Student: The target is UDP-N-acetylglucosamine kinase from Cyanophyceae: MNDKADFAFKTTLAARNFARFIRECKNQDYIINLIYFWLESPELAITRVRRRVASGGHNIPEDIIRRRYERGRRNLTDLYLPLCNTWIVYNNSGDEPQLLAETGINQEVIIYEYRIWNQIRAR

The starting binder is a nanobody, numbered sequentially along its chain: EVQLVESGGGLVQPGGSLTLSCAASGFTVSVNHMAWYRQAPGKKRELVAYISSLGLLIYMKSVKGRFTISRDNAKNSVYLQMNSLRAEDTAVYYCAAFDIIDNTAYWGQGTLVTVSS

All structures and outcomes here come from predictions, not measurements.

Were the binder to carry V31I, how would it fare relative to the starting design?

Tutor: Likely on par with it. The binder's V31, in CDR1, only grazes target H58, while the longer isoleucine rests against target I60. That contact brings no clear benefit, so the starting design remains the incumbent.

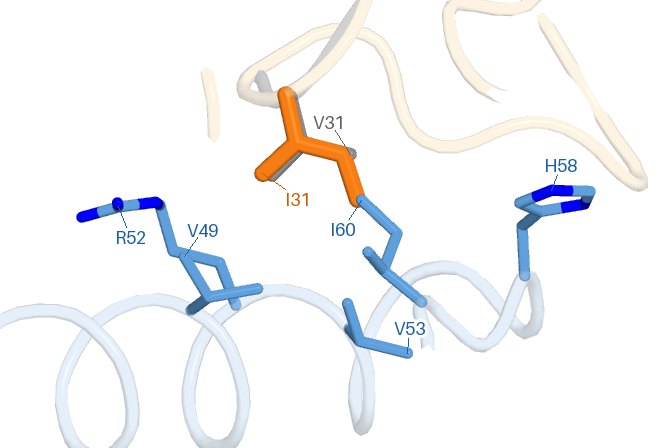
V31I near target H58 and I60, with the old binder overlaid on the new pose; the old side chain is gray, the new one orange and target residues blue. Throughout, dashed lines are the polar contacts of just the one model drawn; the discussion ignores those that don't recur across predictions.

Student: Should L56W be considered a gain-of-binding mutant?

Tutor: No, it is predicted to lose a great deal of binding. The binder's L56, in CDR2, nestles against the target's hydrophobic F18, I22 and L34. With tryptophan, the binder has no reliable placement, so its contacts are unknown. The double ring is plausibly too bulky for that space.

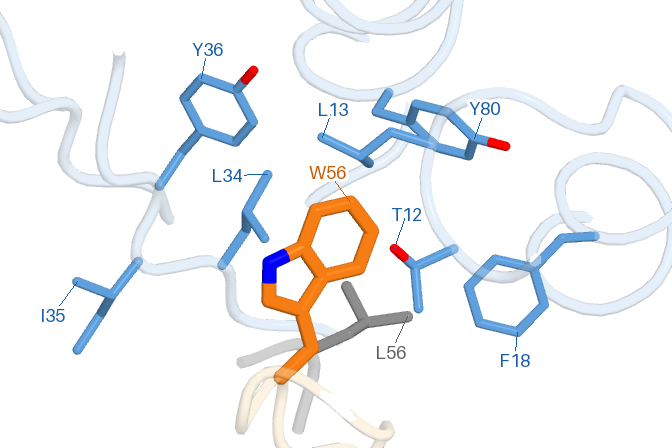
L56W overlaid on the earlier pose, near target F18, L34 and Y80.

Student: Does L56G improve binding to the target?

Tutor: No, it makes predicted binding far worse, and again the pose is uncertain. Glycine has no side chain to offer target F18, I22 and L34. Together with the tryptophan mutant, this suggests a need for a medium-sized hydrophobic residue. Leucine stays.

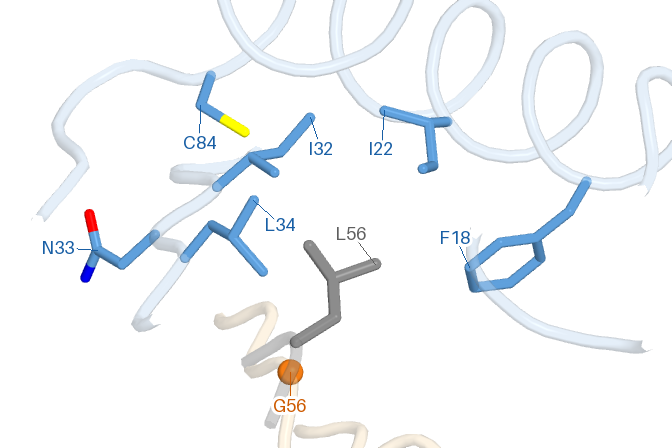
L56G overlaid on the earlier pose, near target F18, I22 and L34.

Student: Is the mutant combining L54G and I100L a gain, a loss or neutral for binding?

Tutor: A predicted loss. In CDR2, L54 brushes target I35, whereas glycine brushes target L34 and Y36. In CDR3, I100 has no stable partner, and leucine only just reaches target T12. The binder shifts, bringing its F98 against target F9 and its N103 against target K10. These new contacts don't explain the loss, and neither mutation can be blamed alone. Both are dropped.

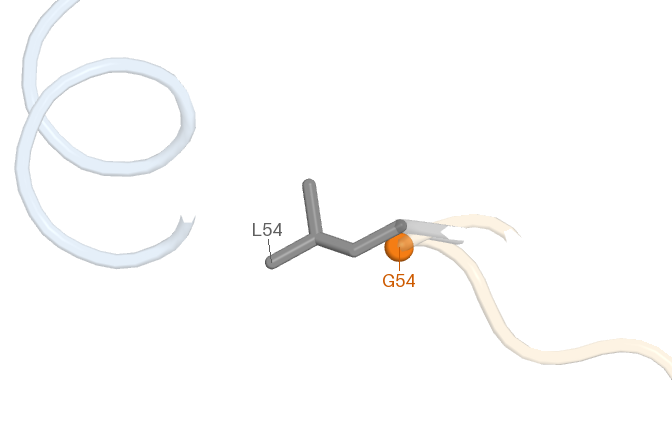
L54G, with the old binder overlaid on the new pose and no target residue near enough to draw.

Student: Would L57Y likely compromise the binder's hold on the target?

Tutor: Unlikely; the hold is predicted to tighten. This CDR2 position keeps its backbone hydrogen bond to the backbone of target N33, and tyrosine adds packing against target I35. The binder's L54 also meets target F18. The broad ring probably helps by covering more of the target's strand. This mutant becomes the incumbent.

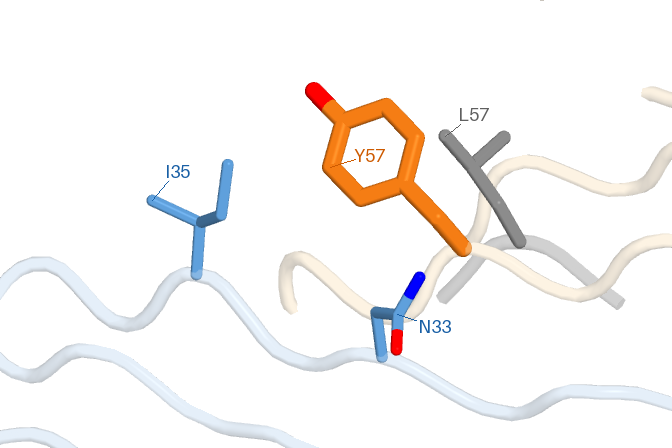
L57Y beside target N33 and I35.

Student: What happens to binding when the binder carries Y50V?

Tutor: Predicted binding stays about level. Y50, in CDR2, lies against target F18 and F21. Valine keeps only the F21 contact, and the pose shifts. A smaller hydrophobic group apparently suffices here, but it offers no advantage, so the incumbent keeps tyrosine.

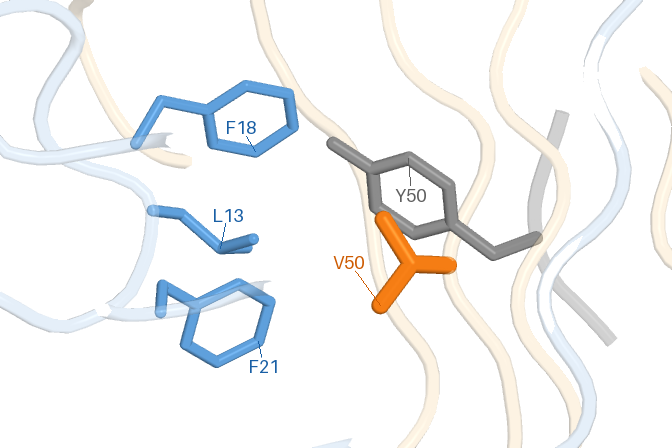
Y50V near target L13, F18 and F21.

Student: Were the binder to carry L56I, how would it fare relative to the incumbent?

Tutor: Likely better, by the predictions. Leucine touches target F18, I22 and L34, while isoleucine touches F18, L34 and Y80. The binder's I58 also regains contact with target F21. Isoleucine has the same size but branches closer to the backbone, which may suit this hydrophobic patch better. L56I joins L57Y in the incumbent.

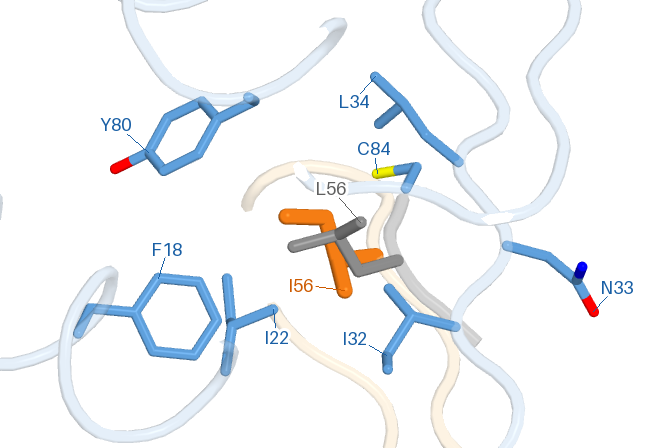
L56I among target F18, I22, L34 and Y80.

Student: Should I100L with I101A be considered a gain-of-binding mutant?

Tutor: No, the predicted effect is neutral. In CDR3, I100 skims target A14, whereas leucine packs against target A14 and F18 and makes a backbone hydrogen bond to target N17. However, I101 contacts target K10 and T11, and alanine keeps only K10. The binder's K61 also loses target D29. The gains and losses may cancel, and neither mutation is kept.

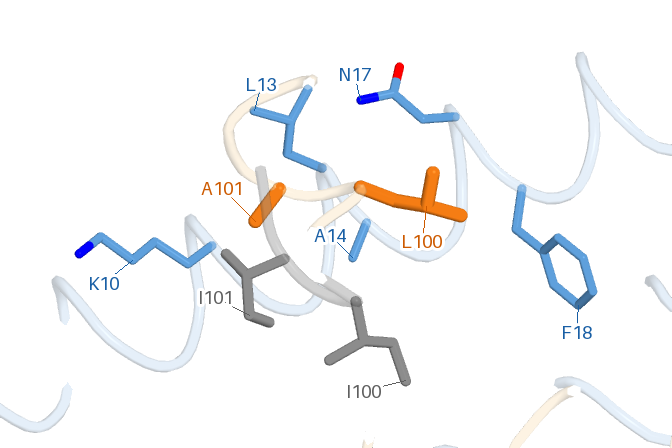
I100L and I101A near target K10, A14, N17 and F18, with the old binder overlaid on the new pose.

Student: Does Y57T improve binding to the target?

Tutor: No, it makes modelled binding far worse. Threonine preserves the backbone pairing with target N33 and even adds a hydrogen bond to that residue, but the packing against target I35 disappears. A small polar group seems a poor substitute for the ring, though the contacts don't fully explain so large a drop. Y57 stays.

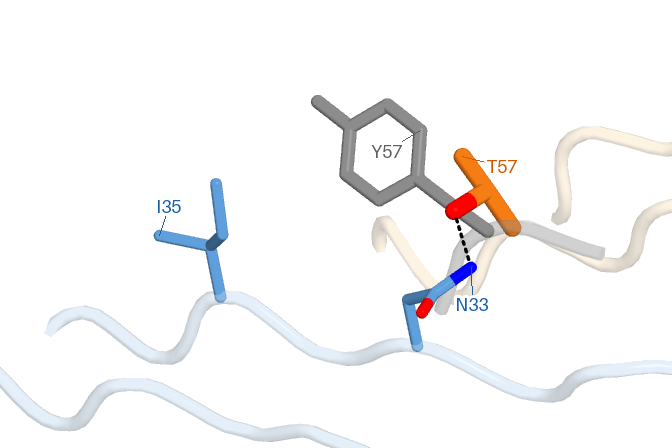
Y57T beside target N33 and I35.

Student: How would you label S52G with I56L: gain, loss or neutral?

Tutor: A large predicted loss. The binder's S52, in CDR2, sits against target F18, while glycine has no lasting contact. Restoring leucine at 56 trades target Y80 for I22. The pose moves, separating binder L54 from target F18 and binder Y57 from target I35. The reversion undoes an earlier gain and probably contributes, and glycine may loosen the loop, but its share isn't isolated. The incumbent stands.

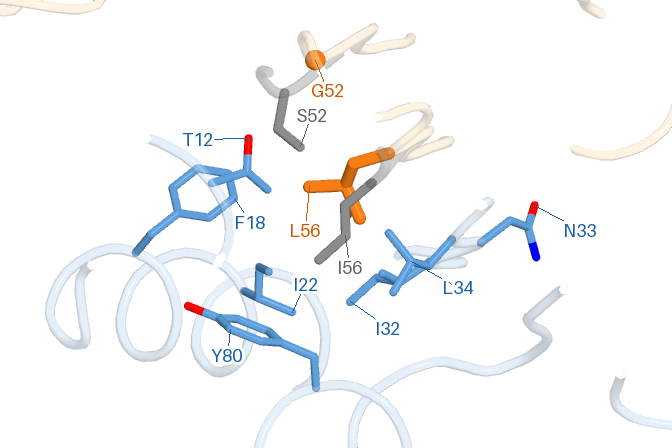
S52G and I56L near target F18, I22, L34 and Y80.

Student: Would T28Q likely compromise the binder's hold?

Tutor: Unlikely; the hold is expected to stay about the same. T28, in CDR1, leans on target H58, and glutamine finds no consistent partner. That contact therefore seems to matter little. The incumbent retains threonine.

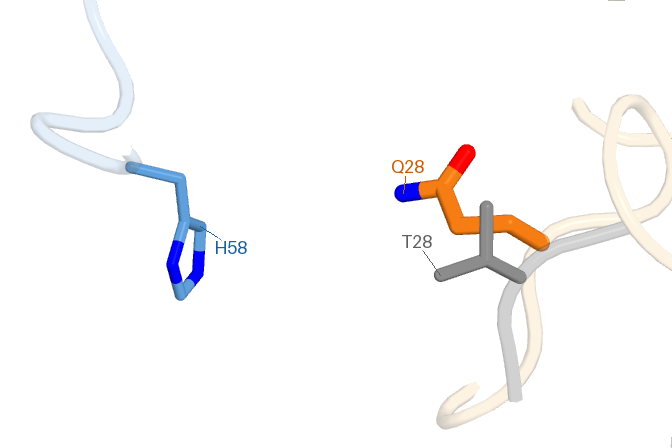
T28Q beside target H58.

Student: What happens to binding when the binder carries S53D and Y59W?

Tutor: Binding is predicted to improve. Both sit in CDR2. S53 has no regular contact, but aspartate lies against target R68 and forms a salt bridge with target R71, matching their positive charge. At 59, tryptophan preserves the backbone pairing with target I31 and adds a hydrogen bond to target N33.

Elsewhere, binder S30 gains a backbone hydrogen bond to target R68, and binder V31 meets target I60 and I64, although binder L54 leaves target F18. Either mutation could be helping, and both enter the incumbent.

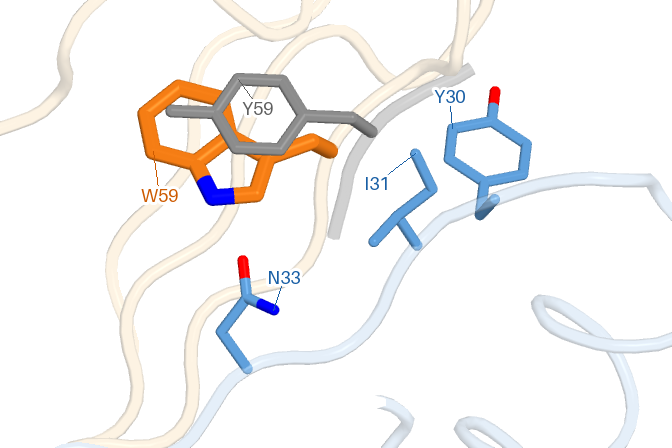
Y59W near target Y30, I31 and N33.

Student: Were the binder to carry L54Q, how would it compare with the incumbent?

Tutor: It is predicted to fare worse. L54 now packs along target R68, R71 and G72. Glutamine instead hydrogen-bonds to the backbone of R68 and G72 and touches target Y80. Meanwhile target I22, which binder I56 contacts in the incumbent, passes to binder I58. The new bonds may not repay the cost of stripping water from an amide and giving up leucine's packing. L54 stays.

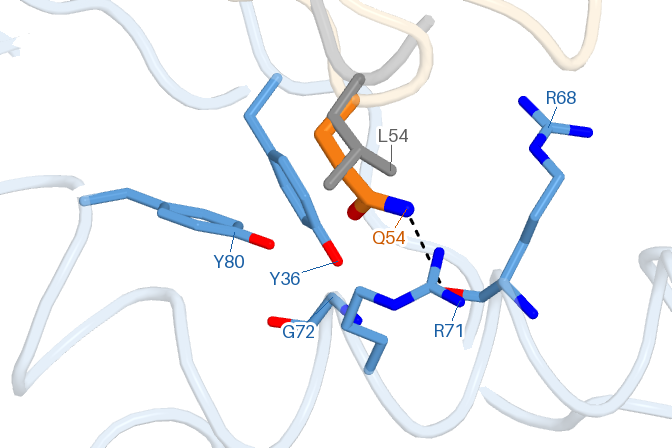
L54Q near target R68, R71, G72 and Y80.

Student: Should I58V be considered a gain-of-binding mutant?

Tutor: No, it loses binding in the predictions. I58, in CDR2, fits against target F21, C25, Y30 and I32. Valine, one carbon smaller, no longer reaches F21, and binder I56 loses target I22. The shorter side chain probably underfills this hydrophobic site, so isoleucine remains.

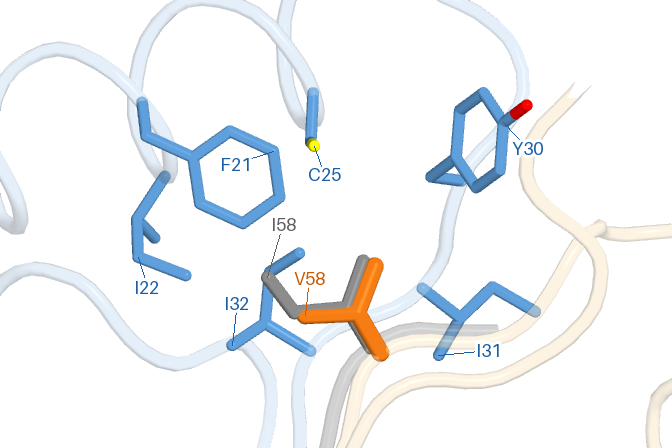
I58V among target F21, C25, Y30 and I32.

Student: Does D53Y improve binding to the target?

Tutor: No, it makes computed binding worse. Tyrosine gives up aspartate's packing against target R68 and its salt bridge with target R71, and finds no stable replacement. Binder S30 and L54 also lose target R68, and binder V31 loses target I64. This supports a role for the negative charge, although tyrosine's bulk could also be at fault. D53 is kept.

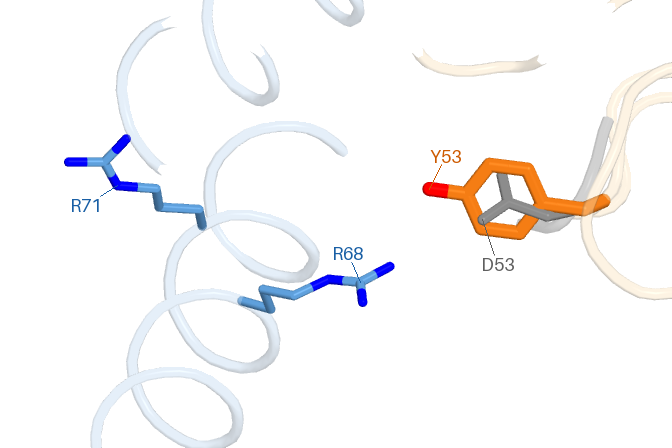
D53Y beside target R68 and R71.

Student: Is Y50A a gain, a loss or neutral for binding?

Tutor: A large predicted loss. Alanine reaches neither of tyrosine's partners, target F18 and F21. As the pose shifts, binder Y57 packs against target N33, binder K61 pairs backbones with target D29, and binder N103 meets target L13, while binder D53 loses its packing against target R68. Since valine keeps F21 and is tolerated in an earlier incumbent, position 50 seems to need some hydrophobic reach, though not necessarily a ring. Y50 stays.

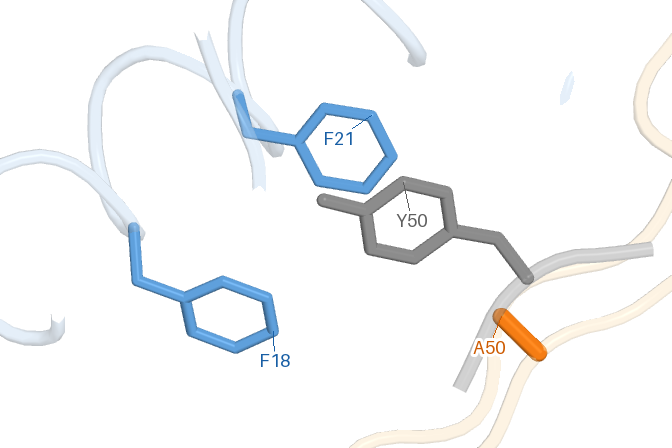
Y50A beside target F18 and F21.

Student: Which design is best overall?

Tutor: The incumbent carrying S53D, L56I, L57Y and Y59W. It is predicted to bind far better than the starting design, and its interface is modelled with confidence.

Its sequence is: EVQLVESGGGLVQPGGSLTLSCAASGFTVSVNHMAWYRQAPGKKRELVAYISDLGIYIWMKSVKGRFTISRDNAKNSVYLQMNSLRAEDTAVYYCAAFDIIDNTAYWGQGTLVTVSS

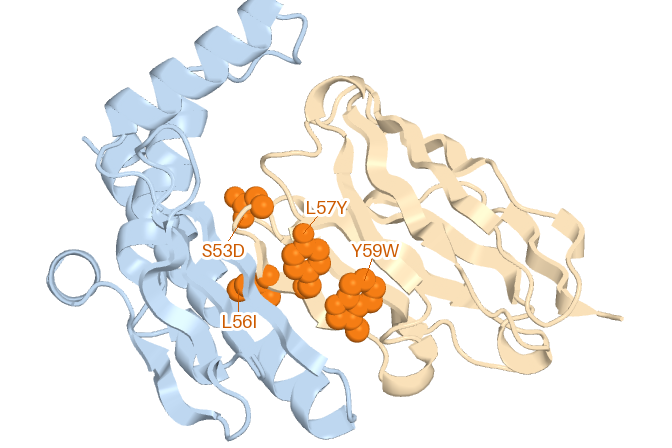
The whole final complex, with the target pale blue, the binder pale orange and side chains that differ from the start as orange spheres.

Student: What does this target want from a binder?

Tutor: The predictions favor an interface carried by CDR2, where binder G55, Y57 and W59 pair their backbones with the target strand at I35, N33 and I31. Beside that pairing, binder positions 56 and 58 fill a hydrophobic surface that includes target F18, F21, I22, I32 and L34, and isoleucine does best of the residues tried at each. Binder position 50 appears to need enough hydrophobic bulk to reach target F21.

They also favor tyrosine at binder position 57, leucine at 54, and an acidic residue at 53 facing target R68 and R71. Tryptophan at 59 adds a hydrogen bond, but its benefit is seen only together with S53D. The mutations tried at binder positions 28, 31 and, as a pair, 100 and 101 change little.

The predictions argue against glycine or tryptophan at 56, alanine at 50, valine at 58 and tyrosine at 53. They also discourage trading packing for polar contacts, since threonine at 57 and glutamine at 54 both add hydrogen bonds yet weaken predicted binding.